# Nanobody substitutions against a HicB family antitoxin

The target is a type II toxin-antitoxin system HicB family antitoxin.

Target sequence: MNDIVRRYTYRIQWSDEDGEYVATVLEFSGLSWLASNELEALQGLHMVVEETVKDLQEDGERVPTPINDKHYSGKFMLRITPEEHRRLALAAAEQHVSINRYAEMKLAEA

Starting nanobody, numbered sequentially along the chain: QVQLVESGGGLVQVGGSLRLSCVVSGSISNFIRAGWYRQAPGKRREMVADISQIGKTKYAGSVKGRFTISRDNAKKTSYLQMNNVKPEDTGVYYCRLEAMGEYWGQGTQVTVSS

Structure prediction before any mutation:
């Protein structure tokens, strides 16, 4: 198995609609594999992901970066409504912390 | 049990068009690649076109720009649209499916007449 293929994030779920296990991969939203057991579903998905990576490389196209390999600064911009902004400001003041600190505490609860 | 059934072959005039269909029957719903191959009498079977699960296509140089491969996942069907056909396109056309194994259809005859 190609090293990058093992670094992608895979999920296996039972599908009542299909009556089978469905393997999917976060980095390739259009890829899936269905099988009667979990191992076969994952094996089939690994094969199609490996083939897809080869196709992209042969064409000189960008191969998706595994979501776990991306760099996260911890900084990002949120656009919220004025009412949401007011609520955060009030709640933060009640807790005697900055808006940023209060938002951080709420995100950590998730 | 998996079966591939081609249809749409026949006689076509030079410069004309045909559309080949390949229906997958049985329990298989997955594929790695689906494709079309052809064989003229006395020659080796050659790749004509194939398509990956994400829709990336490959074509033989001799058919690029004239043939188009596509697929309909809901109908488990692949298509080969043949436009501007030439005498050298004559042969038996086979559909191929790569999944956990390799599957071939029985073939459909395409004959290009002048």
């Amino acid at each position: 198995m190609n090293d990058i293929v093992r670094r992608y994030t895979y999920r296996i779920q039972w599908s009542d609609e299909d009556g089978e296990y469905v393997a999917t991969v976060l980095e390739f939203s259009g890829l899936s594999w269905l099988a009667s057991n979990e191992l076969e579903a994952l094996q089939g998905l690994h094969m199609v992901v490996e083939e897809t990576v080869k196709d992209l490389q042969e064409d000189g196209e960008r191969v998706p970066t595994p979501i776990n390999d991306k760099h996260y600064s911890g900084k990002f911009m949120l656009r919220i409504t004025p009412e949401e902004h007011r609520r955060l400001a009030l709640a933060a003041a009640e807790q005697h912390v900055s808006i940023n600190r209060y938002a951080e505490m709420k995100l950590a609860e998730a | 049990q998996v079966q591939l059934v081609e249809s749409g072959g026949g006689l076509v005039q030079v410069g004309g068009s045909l559309r080949l269909s390949c229906v997958v029957s049985g329990s298989i719903s997955n594929f790695i690649r689906a494709g079309w191959y052809r064989q003229a009498p006395g020659k080796r079977r050659e790749m004509v076109a194939d398509i990956s699960q994400i829709g990336k296509t490959k074509y033989a140089g001799s058919v690029k720009g004239r043939f188009t491969i596509s697929r309909d996942n809901a109908k488990k069907t692949s298509y080969l649209q043949m436009n501007n056909v030439k005498p050298e396109d004559t042969g038996v056309y086979y559909c191929r499916l790569e999944a956990m194994g390799e599957y071939w259809g029985q073939g459909t005859q395409v004959t290009v007449s002048s």

All structures and outcomes described here are computed predictions, and none has been measured in an experiment.

## CDR1 and CDR2: positions 30 and 56

The first candidate carries Asn30→Ser/Lys56→Arg, in the binder's CDR1 and CDR2 respectively. The starting design cannot be placed reliably on the target, so neither old residue has assignable contacts. Predicted binding is improved, and the candidate becomes the incumbent. Ser30 rests against target Trp33 and hydrogen-bonds to the backbone of target Leu34, while Arg56 forms salt bridges with target Asp59 and Glu61. A small hydroxyl group plausibly suits a close approach to the backbone, and arginine's broad charged tip can span neighbouring carboxylates. The substitutions arrive together, so neither can take the credit alone.

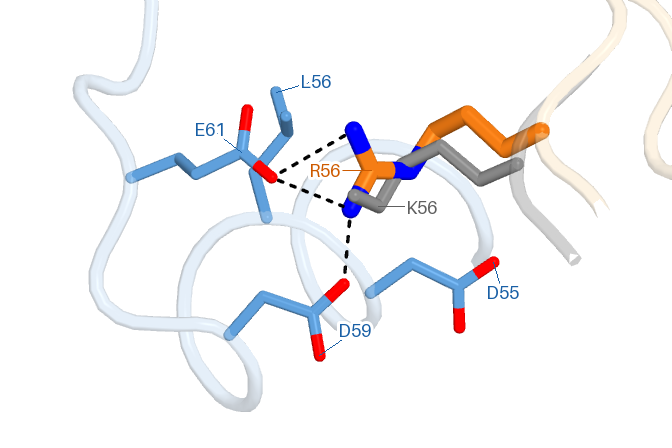
Binder Lys56→Arg, with the old side chain in gray, the new one in orange, and target Asp55, Leu56, Asp59 and Glu61 in blue. Each close-up shows one of several predicted models, with close polar atoms joined by dashes; the text goes by what most predictions agree on, which may be fewer bonds.

## The loops around target Trp33

Ala99→Leu enlarges a CDR3 residue that lies against target Trp33. The candidate is predicted to bind far more weakly than the incumbent, and Ala99 stays. The nanobody no longer settles into a dependable position, perhaps because leucine is hard to fit here without displacing the surrounding loop.

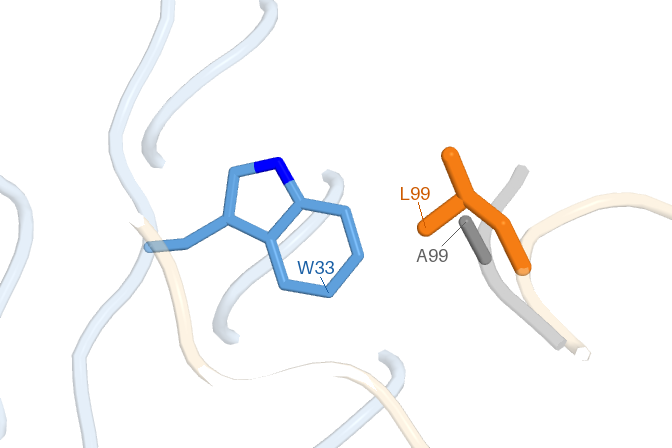
Binder Ala99→Leu beside target Trp33, with the variant laid onto the earlier design's pose.

Next door, Met100→Trp replaces a side chain that touches target Trp33, Gln43 and Met47. Predicted affinity is higher, and Trp100 joins Ser30 and Arg56 in the incumbent. The tryptophan keeps the methionine's partners and also reaches Glu40 and Gly44 on the target helix. Its broad, flat ring probably covers more of this surface, where the glycine leaves room for a bulky neighbour.

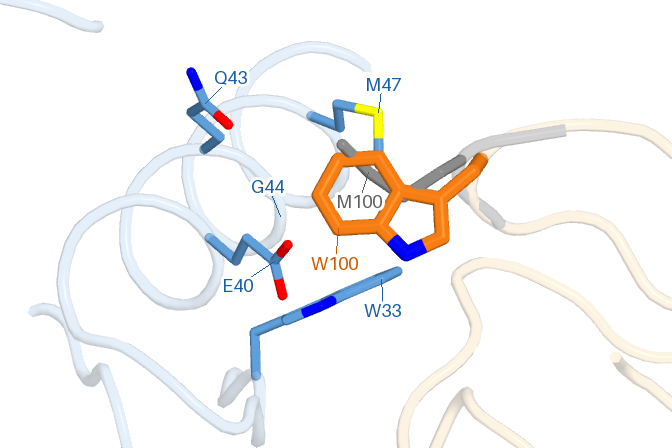
Binder Met100→Trp among target Trp33, Glu40, Gln43, Gly44 and Met47.

Ser30→Thr/Arg56→Leu alters both the serine that meets target Trp33 and Leu34 and the arginine paired with target Asp59 and Glu61. By the score this candidate is far inferior, so neither substitution is kept. No trustworthy arrangement of the complex emerges. Leucine cannot form salt bridges, and threonine's extra methyl group may crowd the target strand, but their effects cannot be separated here.

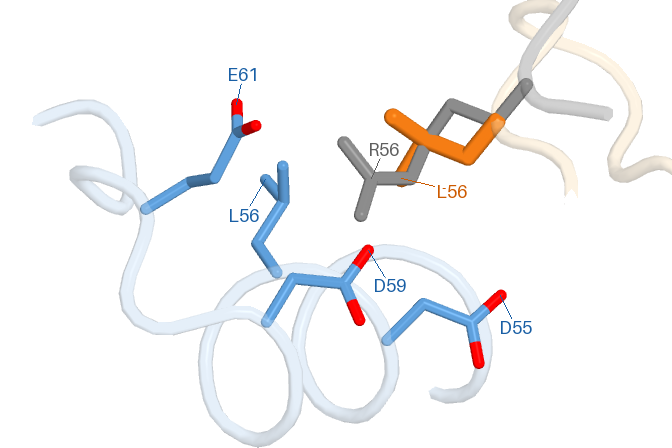
Binder Arg56→Leu with target Asp55, Leu56, Asp59 and Glu61.

Trp100→Gly removes the binder side chain that spans target Trp33, Glu40, Gln43, Gly44 and Met47. Predicted binding is greatly reduced, and the incumbent stands. Glycine only grazes target Met47. The likely cost is the lost packing surface, possibly compounded by a more flexible CDR3.

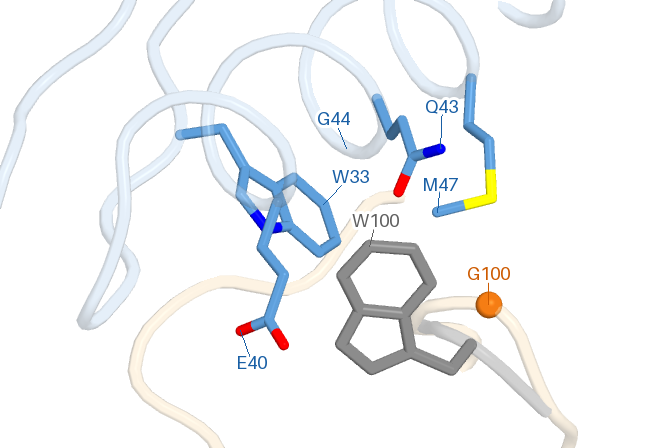
Binder Trp100→Gly facing target Trp33, Glu40, Gln43, Gly44 and Met47.

In Ser30→Tyr/Trp100→Gln, both old residues touch target Trp33, with the serine also bonded to the target's Leu34 backbone and the tryptophan extending onto its helix. The result is a much lower predicted affinity, and the pair is dropped. The binder's placement is too uncertain to read contacts from. Tyrosine may be too large for the serine's site, and glutamine lacks a broad nonpolar face; either or both could be responsible.

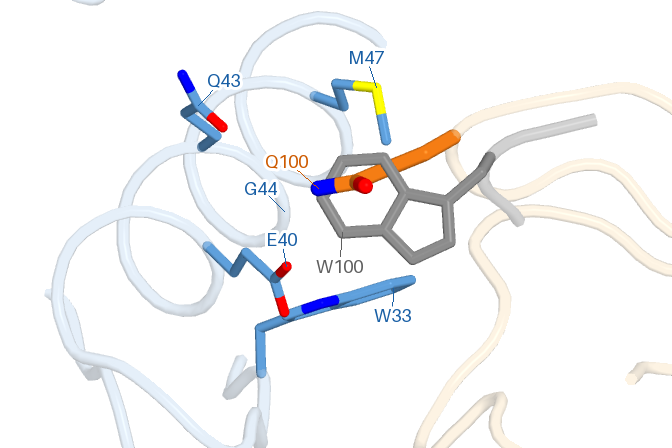
Binder Trp100→Gln shown with target Trp33, Glu40, Gln43, Gly44 and Met47.

Ser30→Pro changes only the serine that sits on target Trp33 and bonds to the backbone of target Leu34. This candidate is far inferior by the score, leaving Ser30 in place. It too lacks a well-defined binding position. Proline has neither a hydroxyl nor a backbone NH and restricts the shape of the loop, so it may upset both the hydrogen bond and the approach of CDR1.

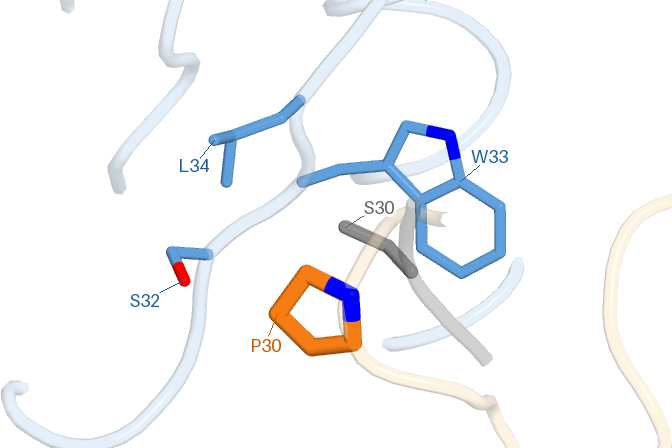
Binder Ser30→Pro next to target Ser32, Trp33 and Leu34.

Phe31→Met/Trp100→Leu involves a CDR1 residue that only brushes target Trp33, along with the tryptophan lying between that residue and the target helix. Predicted binding is reduced, and neither substitution carries forward. Met31 makes light contact with target Trp33 and Val48. Leu100 holds on to target Trp33, Glu40 and Gln43 but misses Gly44 and Met47, and elsewhere binder Lys58 gains a salt bridge to target Glu58. The smaller footprint at position 100 is a plausible cause, although Met31 may contribute.

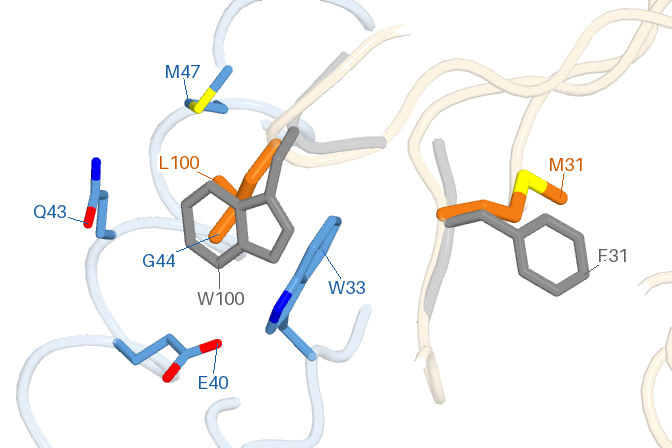
Binder Phe31→Met/Trp100→Leu with target Trp33, Glu40, Gln43, Gly44 and Met47.

Phe31→Trp puts a larger aromatic ring where phenylalanine skims target Trp33. The candidate is predicted to bind more tightly and becomes the incumbent, now carrying Ser30, Trp31, Arg56 and Trp100. Trp31 still makes only glancing contact with target Trp33, but binder Lys58 gains a salt bridge to target Asp55. The local contacts do not explain the gain, which might come indirectly from a shift in how the loops sit.

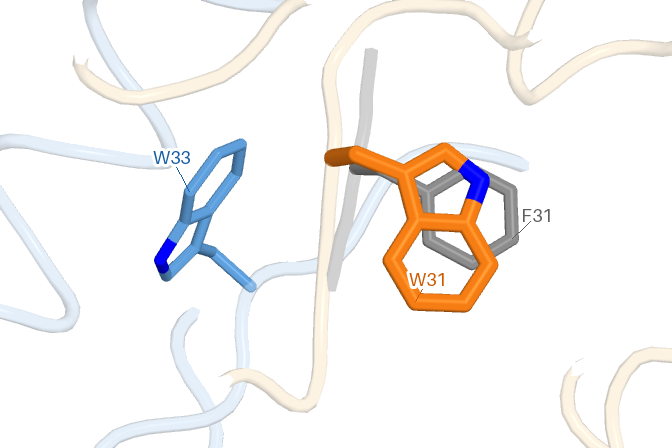
Binder Phe31→Trp near target Trp33.

## CDR2 and CDR3 along the target helix

Glu98→Lys reverses the charge of a CDR3 residue lying close to the similarly negative target Glu51. Predicted binding is essentially unchanged, so the incumbent keeps Glu98. Lys98 does form a salt bridge with target Glu51, but the one between binder Lys58 and target Asp55 disappears. The gain and loss may cancel, which is a reason to judge a new charge pair together with its neighbours.

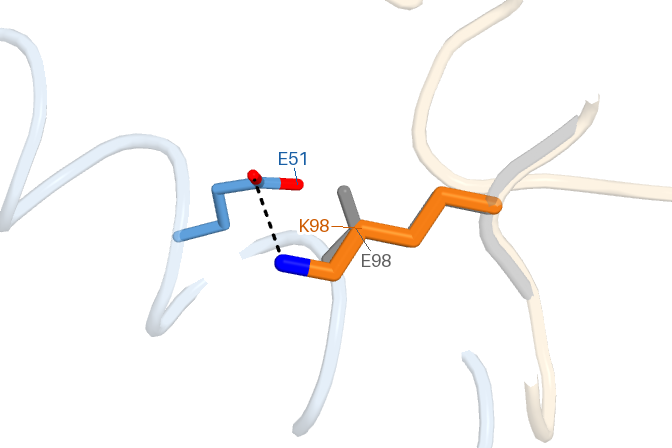
Binder Glu98→Lys opposite target Glu51.

Ser52→Ala removes a hydroxyl from a CDR2 residue that has no persistent contact with the target. The candidate is about level with the incumbent by the score and is not adopted. Alanine finds no lasting partner either, while nearby binder Ile54 trades contact with target Gly30 for target Thr52. The hydroxyl appears to matter little to the interface.

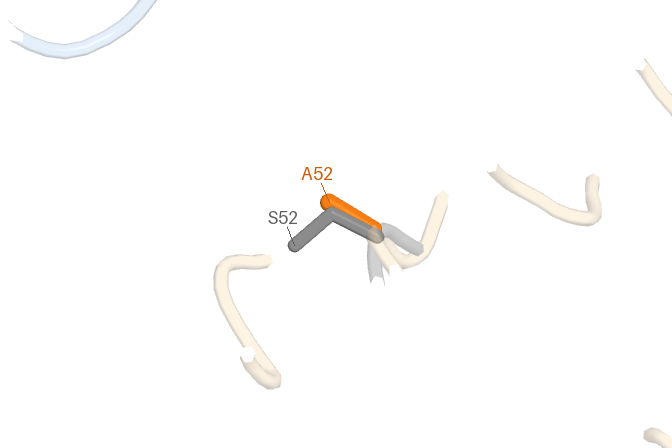
Binder Ser52→Ala, with no target residue close enough to be drawn.

Trp100→Gly is now applied to the incumbent containing Trp31, where Trp100 still covers target Trp33, Glu40, Gln43, Gly44 and Met47. Predicted affinity is lower, and the tryptophan is retained. As before, glycine is left with a faint touch on target Met47. The penalty is less severe in this background, but its recurrence supports the inference that packing at position 100 matters.

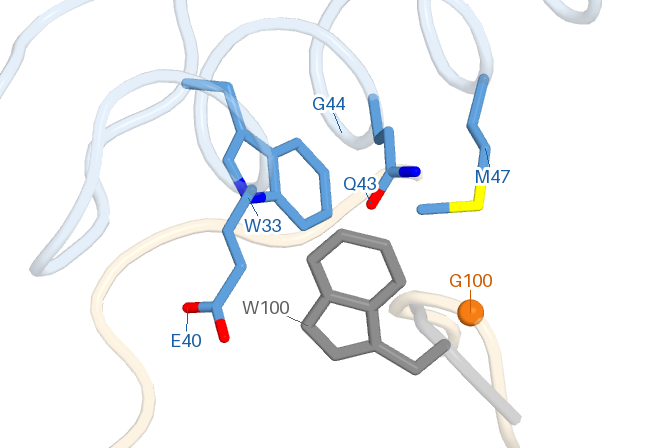
Binder Trp100→Gly alongside target Trp33, Glu40, Gln43, Gly44 and Met47.

Trp100→Tyr offers a different aromatic ring to the same patch, from target Trp33 across to Met47. Predicted affinity is about the same, and the incumbent keeps Trp100. Tyrosine lies against target Trp33, Glu40 and Met47 and hydrogen-bonds to Trp33 and Glu40. These polar interactions may make up for the lost contact with target Gln43 and Gly44.

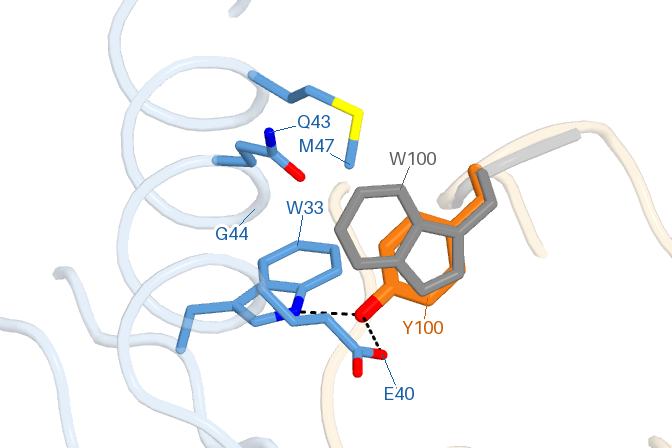
Binder Trp100→Tyr among target Trp33, Glu40, Gln43, Gly44 and Met47.

## The rim: positions 54, 29 and 56

Ile54→Pro changes a CDR2 residue that leans on Gly30 and Leu31 in a target loop. The score shows no real difference, and Ile54 remains. Proline keeps the contact with target Leu31 and gives up Gly30. A compact nonpolar side chain seems sufficient here, and this part of CDR2 apparently tolerates proline's constrained backbone.

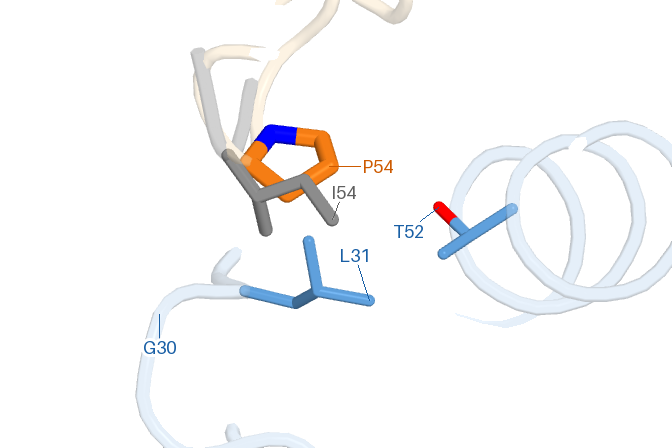
Binder Ile54→Pro with target Gly30, Leu31 and Thr52.

Ser29→Asp/Ser52→Ala replaces a CDR1 serine that hydrogen-bonds to target Glu20, together with the CDR2 serine that has no regular partner. Predicted binding is effectively unchanged, and both serines stay. Asp29 puts a negative charge near target Glu20 in place of the hydrogen bond, and binder Ile54 again shifts from target Gly30 to Thr52. Since Ser52→Ala is neutral alone, Asp29 also seems to cost little, perhaps because water screens the repulsion.

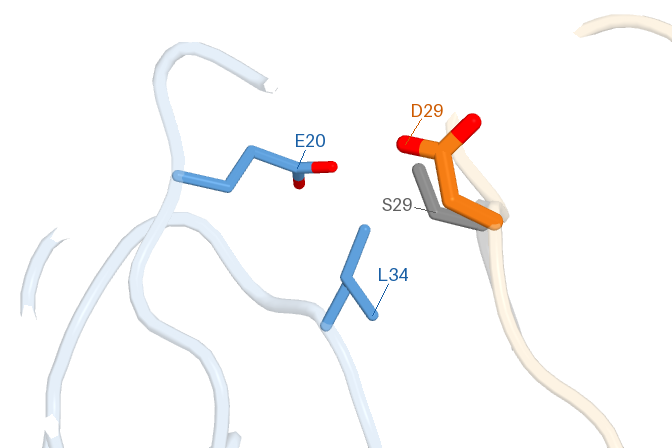
Binder Ser29→Asp near target Glu20 and Leu34.

Arg56→Gly removes the CDR2 side chain that bridges to target Asp59 and Glu61. This candidate is predicted to bind more weakly and is set aside. Glycine makes no sustained contact with the target. Binder Ile54 also loses target Gly30, and binder Lys58 loses its salt bridge to target Asp55. With position 56 changed alone, the result suggests that arginine both complements the acidic patch and helps hold the rest of CDR2 in place.

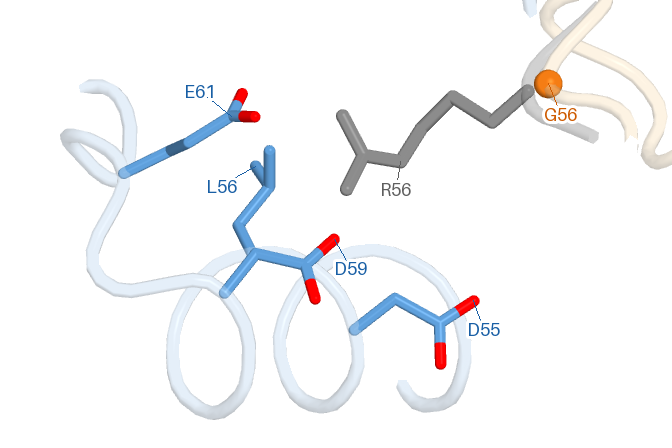
Binder Arg56→Gly facing target Asp55, Leu56, Asp59 and Glu61.

## CDR1 and CDR3 at the target strand

Ser30→Asp introduces a charge where the serine touches target Trp33 and bonds to the backbone of target Leu34. Predicted affinity is far lower, and the incumbent stands. Aspartate preserves both interactions, although binder Ala99 loses its contact with target Trp33. The contacts at position 30 therefore do not account for so large a drop. One possibility is that a carboxylate is costly to strip of water here and nudges CDR3 out of position.

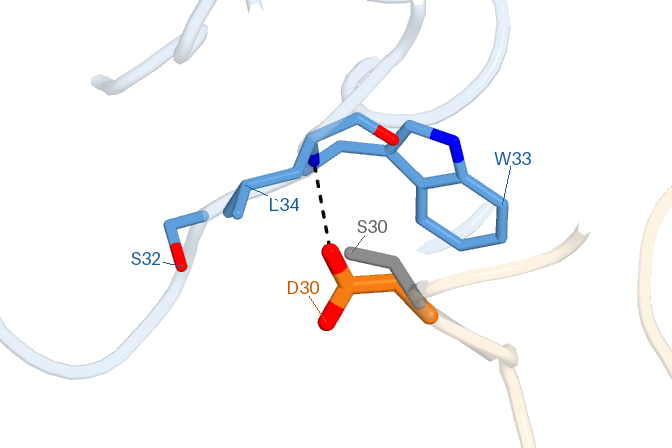
Binder Ser30→Asp beside target Ser32, Trp33 and Leu34.

Ala99→Leu/Trp100→Tyr changes adjacent CDR3 residues that both touch target Trp33, with Trp100 also covering target Glu40, Gln43, Gly44 and Met47. Predicted binding is sharply reduced, and the pair is not kept. Leu99 does rest against target Trp33, but Tyr100 contacts only target Met47 and lacks the hydrogen bonds it makes as a lone substitution. Leucine is the likelier cause, since Tyr100 alone is neutral and Leu99 alone fares very poorly in an earlier background. Its bulk may keep position 100 from seating fully.

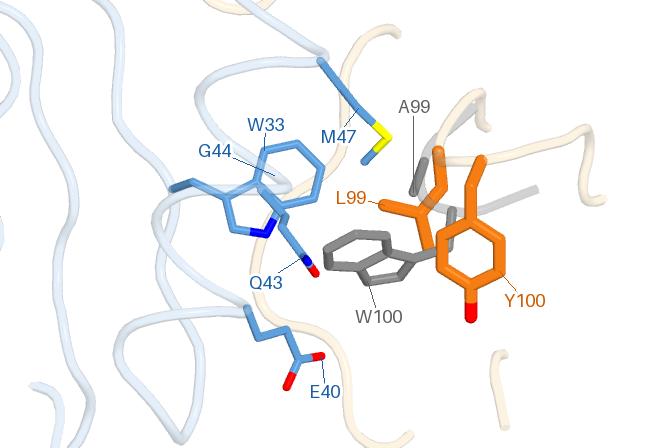
Binder Ala99→Leu/Trp100→Tyr with target Trp33, Glu40, Gln43, Gly44 and Met47.

## The whole interface

The best design overall carries Asn30→Ser/Phe31→Trp/Lys56→Arg/Met100→Trp. It is far superior to the starting nanobody by the score, and its interface is predicted with moderate confidence.

Final sequence: QVQLVESGGGLVQVGGSLRLSCVVSGSISSWIRAGWYRQAPGKRREMVADISQIGRTKYAGSVKGRFTISRDNAKKTSYLQMNNVKPEDTGVYYCRLEAWGEYWGQGTQVTVSS

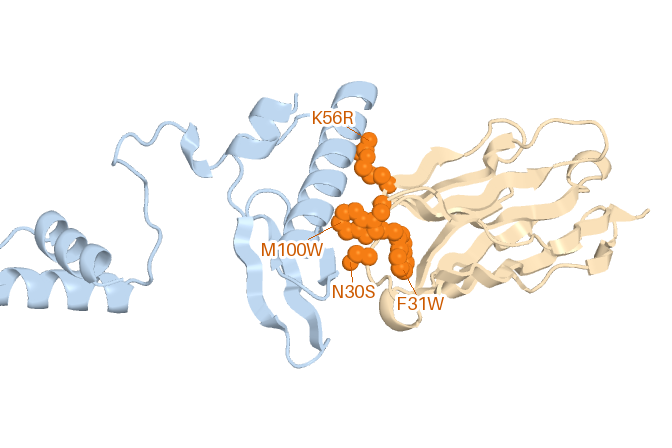
The whole final complex, with the target in pale blue, the binder in pale orange and the side chains that differ from the start as orange spheres.

The predictions favor a binder that fits closely around target Trp33 and covers the adjoining helix. That means a small, uncharged hydrogen-bonding residue at binder position 30, where serine does best among those tried, a small alanine at 99, and a large aromatic residue at 100. Tryptophan and tyrosine perform comparably at 100 when Ala99 is present. Tryptophan is also favored over phenylalanine at 31, though its direct contacts do not show why.

At the target's acidic patch, the predictions favor positive charge, most clearly binder Arg56 against target Asp59 and Glu61. The modelled interface also pairs binder Arg33 with target Glu51 and Asp55, and binder Lys58 with target Asp55. Binder Ile32 sits against target Trp33, Met47, Val48 and Glu51, while binder Gln53 touches target Leu31 and Val48 and bonds to the backbone of target Ser32. Binder positions 32, 33, 53 and 58 are never substituted, so their importance is inferred from contacts alone.

The predictions disfavor proline or aspartate at binder position 30, leucine at 99, and glycine at 56 or 100. They are largely indifferent to the substitutions tried at 29, 52, 54 and 98, even where these create or relieve a clash of like charges. What they reward is a snug fit at target Trp33, aromatic cover over the helix, and an arginine reaching the acidic patch.